Mutating a minibinder against a fungal SGNH hydrolase-type esterase

The target was an SGNH hydrolase-type esterase domain-containing protein from leotiomyceta, possibly represented here by a single domain.

Target sequence: MVKIVNLGSSFSAGPGIAPQINKAASRSGANYAHLLAERLNTDLTDLSVSGCTLLNITETPQVAGGQTFAPQIEGVPEDADIVLILGGGNDMSYIGGLFMEHTWLISAYSLMSRLKGTPLPDMSRPADEEEVIKRYGKALDAIHAKAPRARVIVVEYLTLLGPDTKPMTDVPFDAERLKHHQGVATRLQKATGKAVESRSEWCELVPMAELSQGHAIGSKEPWVFGCTAMEQLTGKTWYHPNGEGMKAVAKVLYERIAKTSKL

Starting design: MSEDEEMSELLDELEDLMQEIIDVVEEKGGKLPEEDVDLIEKVFDKFFKIVERSFFFIPDDDDDFTVTLEKLERLVSEAKELLERLKR

Co-folded model of the target and the binder:
């Protein structure tokens, strides 16, 4: 039976998408890895943890949801047939940068920190493009060393801010800030592609950034949650894939895997 | 008005009230009686439980991520009472 392993952060784990099967990891039973494994009728080891950096995949334990998760690489079996990975966004503070645009919410946190006498969370500096290339390469090499026969498939982040995203309407920031955040996404995409390009004999890229451009925030059929009140009230995670986005990624993965006759 | 539209309007109102509370506390230089600080903490903690549901690091709540209309109405009322108290 084909063994599939899923590694990565929140765009893979699926926060805000029912059913949540590991609350500490904010991991959905309907994320793209689970949807893929169900469709292929295969075994899945899902190691994804929302909030992980590429360092949390290779070397650094992650504290999330009151639990300590070992580096995800430690859970990869040597006989894995397919390893999926999505990461690097947290390394670049991509989503964190978007949350910082919600200035009144930041003011509310600052007020409570001051009144309670508690410190604000410590913020690490974002990794630049060169550092993400290094970290991604290290993660890909570690996967290949651990599971040398595995087909490694890197899934790009879905596009959040696309051609239909209207500044000051769909998001609380102007066109200049929109362009800035699109730049962060572009640098993440470039770093991801460069890491894969130099490992093309055993590693391949699923180009979800391009494939999802017409399904970004503000589009007619979004594949991501935006930042609306109703999303917040119903437990949807802002700036993350929605259920349709997960289905779209799973479909692309299925078609790629099924057409190569390895199943 | 649909329940979804009603809830969205209540959240907008709540956010406006929370901003007004922030503004009043900032105007006072952050020096408040302990009992006022306690009331602010209670209201803001309830508000944070709602807004933090958009973040994936809230594991302690029950399995239901949906806020009820009644719960939101109650919190709006509490925020209004707090704001009136702080403006005295």

The site centred on two helical stretches of the target. One ran from W104 to K116 and was largely hydrophobic, with the basic R114 and K116 at its end. The other ran from A229 to T234 and led into a loop carrying W238. The 88-residue binder met them mainly with its first two helices, while the loop after helix 2 reached toward target K23 and G65. All structures and binding effects described here were computational predictions, with no experimental measurement behind them.

Trial 1. F48E+V51N changed two positions in binder helix 2. F48 had rested on target A108, Y109 and M112, while V51 had touched L105 and Q232, its backbone hydrogen-bonding to the latter. Weaker binding was computed for the pair. E48 reached only Y109, N51 hydrogen-bonded to Q232 but left L105, and binder E52 lost its hold on Y109. Polar groups probably covered this hydrophobic surface poorly, though the two effects could not be separated. The starting design remained the current lead.

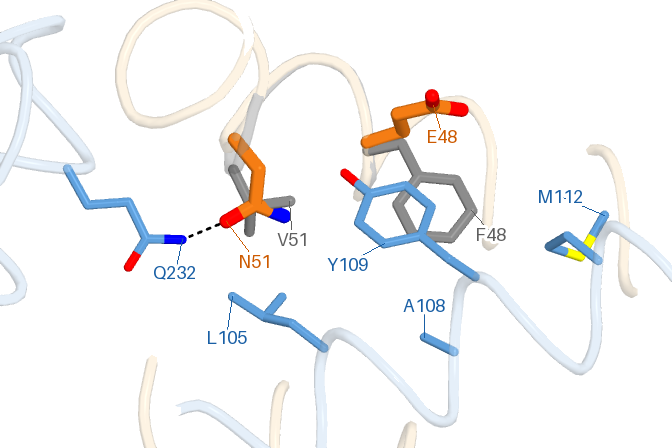
F48E+V51N beside target L105, A108, Y109, M112 and Q232, with old side chains in gray, new ones in orange and target residues in blue. Dashes in these pictures mark polar contacts in a single prediction; some don't hold up in repeat predictions, and the text doesn't count them.

Trial 2. I22V shortened a helix 1 side chain that lay against target S107, A108 and L111. For this mutation, predicted binding was higher. V22 kept S107 and L111 but gave up A108, and binder Q19 gained a hydrogen bond to S107. Removing a methyl group may have let the helices settle together more comfortably, even though binder E41 lost its salt bridge to target K116. I22V entered the current lead.

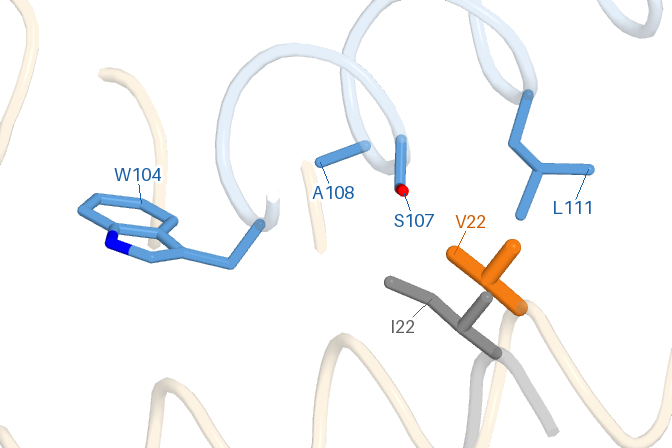
I22V with target W104, S107, A108 and L111.

Trial 3. F56V replaced a binder loop residue that had only grazed target Y109. Modelled binding improved over the current lead. V56 lay against target P15 and S50 and made a backbone hydrogen bond to target S26. Nearby, binder R53 hydrogen-bonded to the backbone of target L233 and binder S54 to Q232, while binder F55 traded W238 for Y109. The compact side chain apparently let the loop sit where the bulky ring had not. F56V was carried forward.

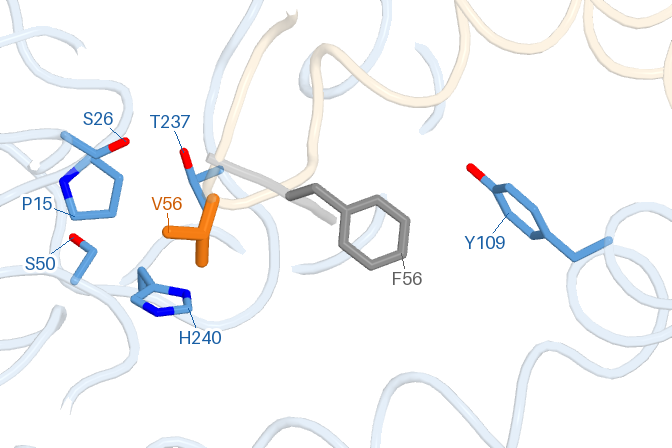
F56V among target P15, S26, S50, Y109, T237 and H240.

Trial 4. F57Q+V67M altered two binder loop positions. F57 had covered target S26, S50, A64 and G65, and V67 had touched L233. Relative to the current lead, the pair seemed to strongly disfavor complex formation in the prediction. M67 still met L233, but Q57 only brushed S26 and G65, and binder V51 and E52 lost their hydrogen bonds to target Q232 and Y109. Losing a flat ring over small target residues was a plausible cause, although M67 may have contributed. Neither mutation was kept.

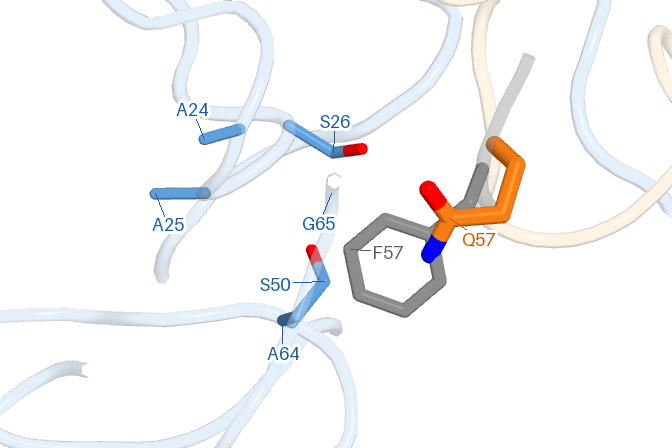
F57Q with target A24, A25, S26, S50, A64 and G65.

Trial 5. E15Q removed the charge from a helix 1 residue lying against target W104. The computed result was tighter binding. Q15 rested on the same tryptophan and nothing changed elsewhere, so the contacts did not explain the gain. A neutral amide may be cheaper than a carboxylate to shield from water beside an aromatic ring. E15Q joined the current lead.

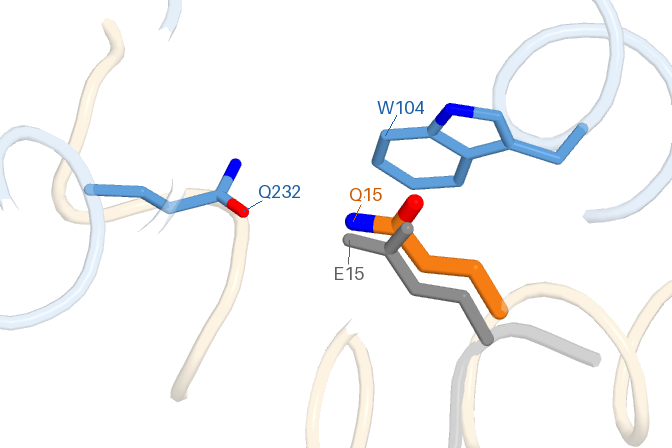
E15Q near target W104 and Q232.

Trial 6. L11W+V51A enlarged a residue in helix 1 and shrank one in helix 2. Binder L11 had contacted target A229, Q232 and L233, while V51 had lain against W104 and Q232. Binding was predicted to be higher for the pair. W11 retained the leucine's partners and added a hydrogen bond to Q232, and A51 kept only its backbone hydrogen bond to that residue. The indole offered both a broad surface and a donor, and alanine may have made room for it, but neither was tested alone. Both were carried forward.

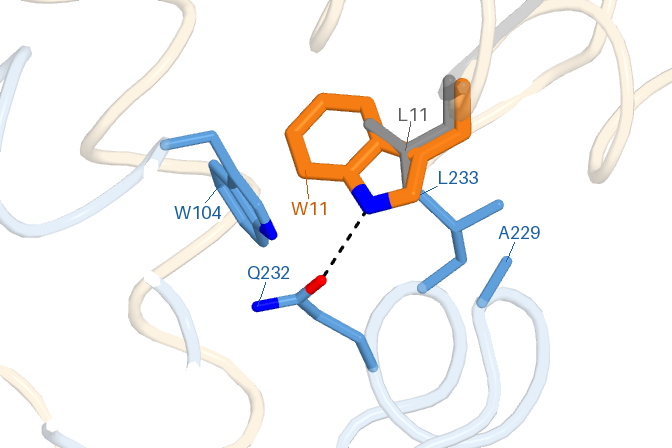
L11W with target W104, A229, Q232 and L233.

Trial 7. F55M exchanged a binder loop ring that sat on target F99, L105 and Y109 for a flexible chain. Predicted binding held about steady versus the current lead. M55 reached the same residues, suggesting that this patch needed hydrophobic bulk more than aromaticity. The current lead kept F55.

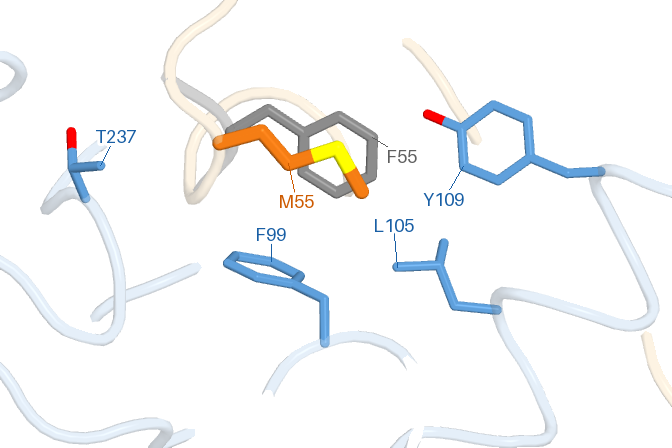
F55M with target F99, L105, Y109 and T237.

Trial 8. I40V trimmed a helix 2 residue that touched target L115. Compared with the current lead, this appeared to disfavor the modelled complex. V40 still met L115, and a salt bridge appeared between binder D63 and target K23, so the contacts gave no clear reason. The missing methyl group may have loosened packing against L115 or within the binder. I40 stayed.

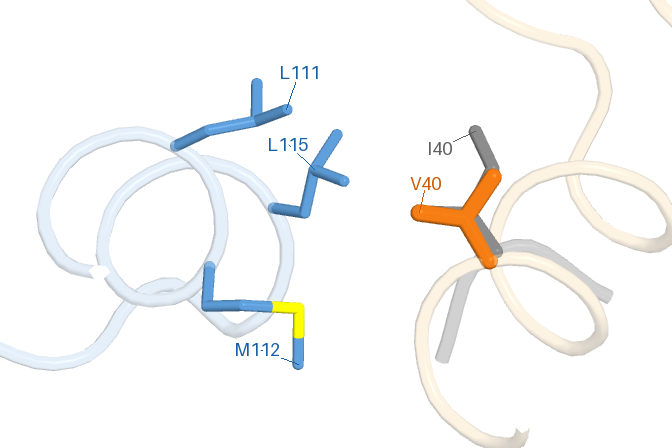
I40V beside target L111, M112 and L115.

Trial 9. E26D+R53E shortened an acid in helix 1 and reversed a charge in helix 2. Binder E26 had formed a salt bridge with target R114, while R53 had hydrogen-bonded to the L233 backbone and rested on G235. Much weaker binding was computed. D26 preserved the salt bridge, but E53 only skimmed target Q232, G235, K236 and T237, and binder M7 left L233. A carboxylate cannot replace arginine as a donor to a backbone carbonyl, which made R53E the likelier cause, though it was not isolated. Both were dropped.

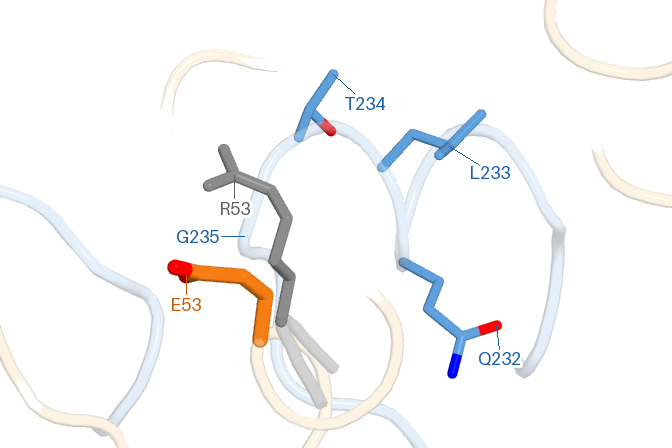
R53E near target Q232, L233, T234 and G235.

Trial 10. S54G removed the side chain at the end of binder helix 2. S54 had hydrogen-bonded to target Q232, nestled against Q232 and W238, and made a backbone-to-backbone hydrogen bond with W238. For S54G, expected binding was lower. Only the backbone bond survived. The loss probably reflected the missing hydroxyl and packing, perhaps along with glycine's greater flexibility. S54 was retained.

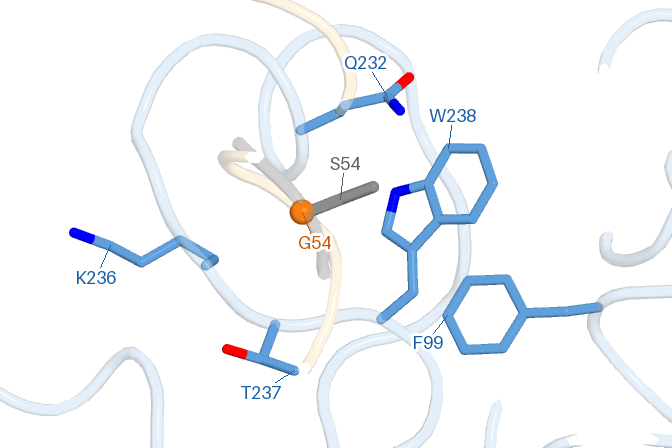
S54G with target F99, Q232, K236, T237 and W238.

Trial 11. E6R reversed the charge of a helix 1 residue that had no stable contact with the target. Modelled binding stayed roughly level with the current lead. R6 found no lasting partner either, and was probably too far away for its charge to matter. The mutation was not adopted.

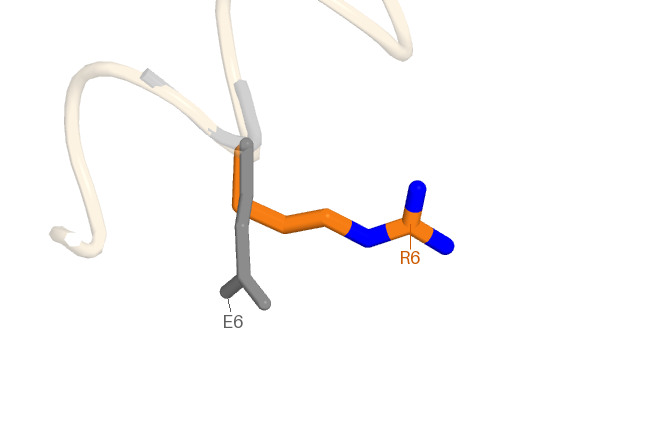
E6R, with no target residue close enough to be drawn.

Trial 12. G30L+S54G combined a larger residue in the loop after binder helix 1 with the glycine from trial 10. G30 had scarcely reached target R114, while S54 had engaged Q232 and W238. Against the current lead, the pair was predicted to disfavor complex formation. L30 lay on target R114 and L115, but G54 again kept only its backbone bond to W238. Binder D45 also ceded its salt bridge with target K116 to E41, and V56 lost its bond to target S26. Since S54G had been unfavorable alone, it may have accounted for the decline, and the leucine did not rescue it. Neither was kept.

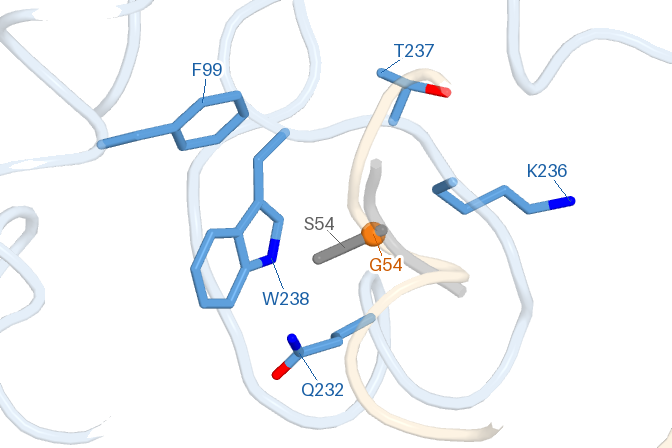
S54G, as part of trial 12, with target F99, Q232, K236, T237 and W238.

Trial 13. E5D shortened an acid early in binder helix 1 that made no persistent target contact. Computed binding was essentially unaltered. D5 also stayed clear of the target. The distant salt bridge between binder D63 and target K23 appeared again, without evident benefit. The current lead was unchanged.

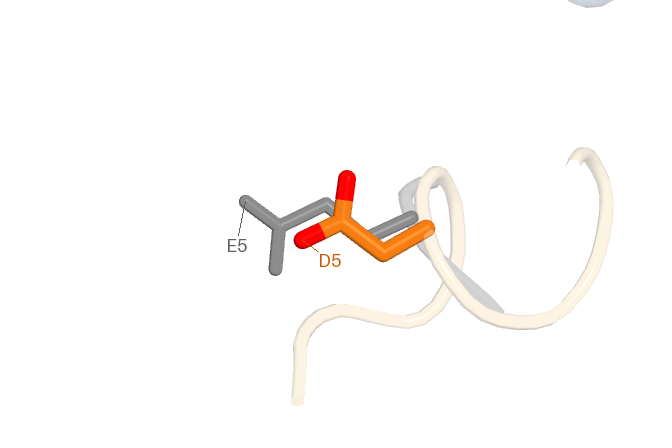
E5D, with no target residue near enough to be shown.

Trial 14. D12L put a hydrophobic side chain on helix 1, where the aspartate had just grazed target A229. For this mutation, predicted binding was about steady. L12 made no lasting target contact, so it probably had no surface to bury. D12 stayed.

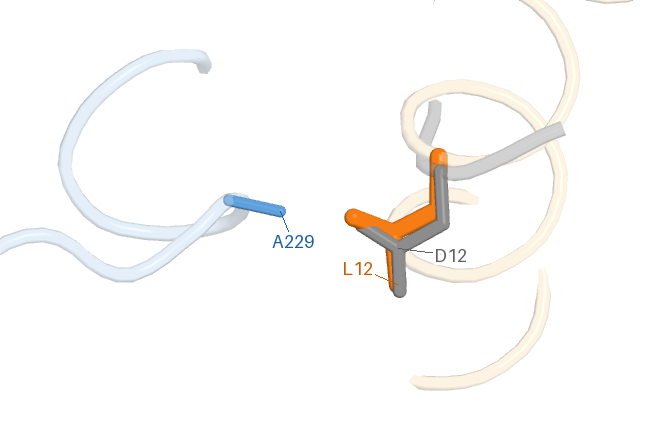
D12L near target A229.

Trial 15. F44L reduced a helix 2 residue that spanned target A108, L111 and M112. Modelled binding deteriorated versus the current lead. L44 held L111 and M112 but lost A108, and binder Q19 and V22 both came away from target S107. Binder F47 and F48 gained contact with L105, evidently without making up the loss. The larger ring probably filled this space better and helped seat both helices. F44 was retained.

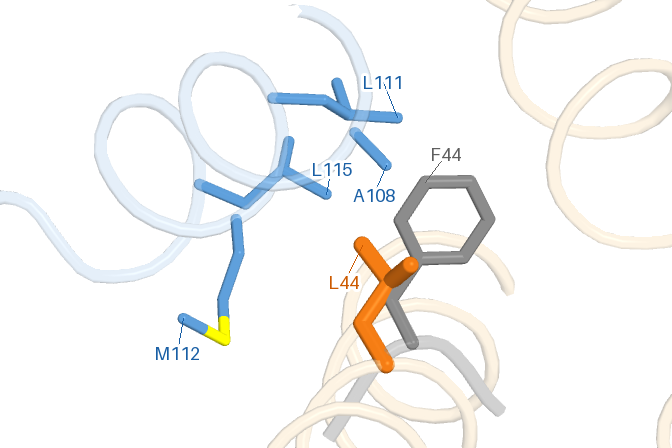
F44L with target A108, L111, M112 and L115.

The best design overall was the one from trial 6, carrying L11W+E15Q+I22V+V51A+F56V. Its predicted binding was far better than that of the starting design, and its interface was modelled with confidence.

Final design: MSEDEEMSELWDELQDLMQEIVDVVEEKGGKLPEEDVDLIEKVFDKFFKIAERSFVFIPDDDDDFTVTLEKLERLVSEAKELLERLKR

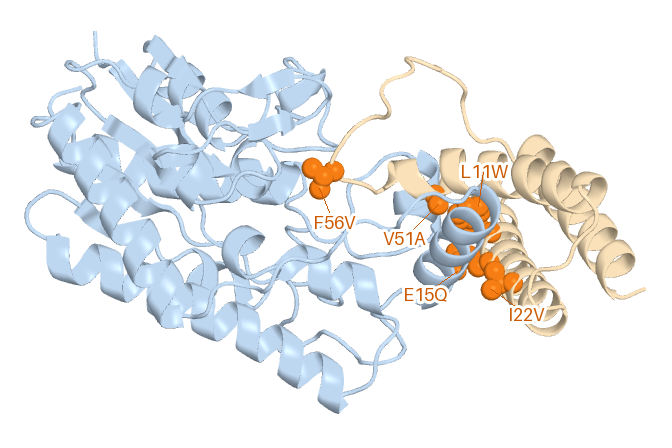
The whole final complex, with the target in pale blue, the binder in pale orange and side chains that differ from the start as orange spheres.

Along the target helix from W104 to K116, the predictions favored closely fitted hydrophobic cover: binder F44 and F48 over A108 and M112, I40 against L115, and neutral Q15 beside W104. Size preferences were local, since valine was preferred to isoleucine at binder position 22 but not at 40. Binder E26 and D45 paired with target R114 and K116, though their value was not tested separately.

Around target Q232, L233 and W238, the predictions favored packing combined with hydrogen bonds, supplied by binder W11 (introduced together with A51), R53 and S54. In the following binder loop, the favored arrangement was phenylalanine or methionine at 55 against target F99, L105 and Y109, a compact valine at 56 by target P15 and S50, and a ring at 57 over target S50 and A64.

The predictions argued against shrinking binder I40 or F44 and against glycine at 54. Polar replacements at 48, 51 and 57 and an acid at 53 also looked best avoided, although each was seen only alongside another mutation. The changes tried at binder positions 5, 6 and 12, which had little or no reach to the target, offered no predicted gain.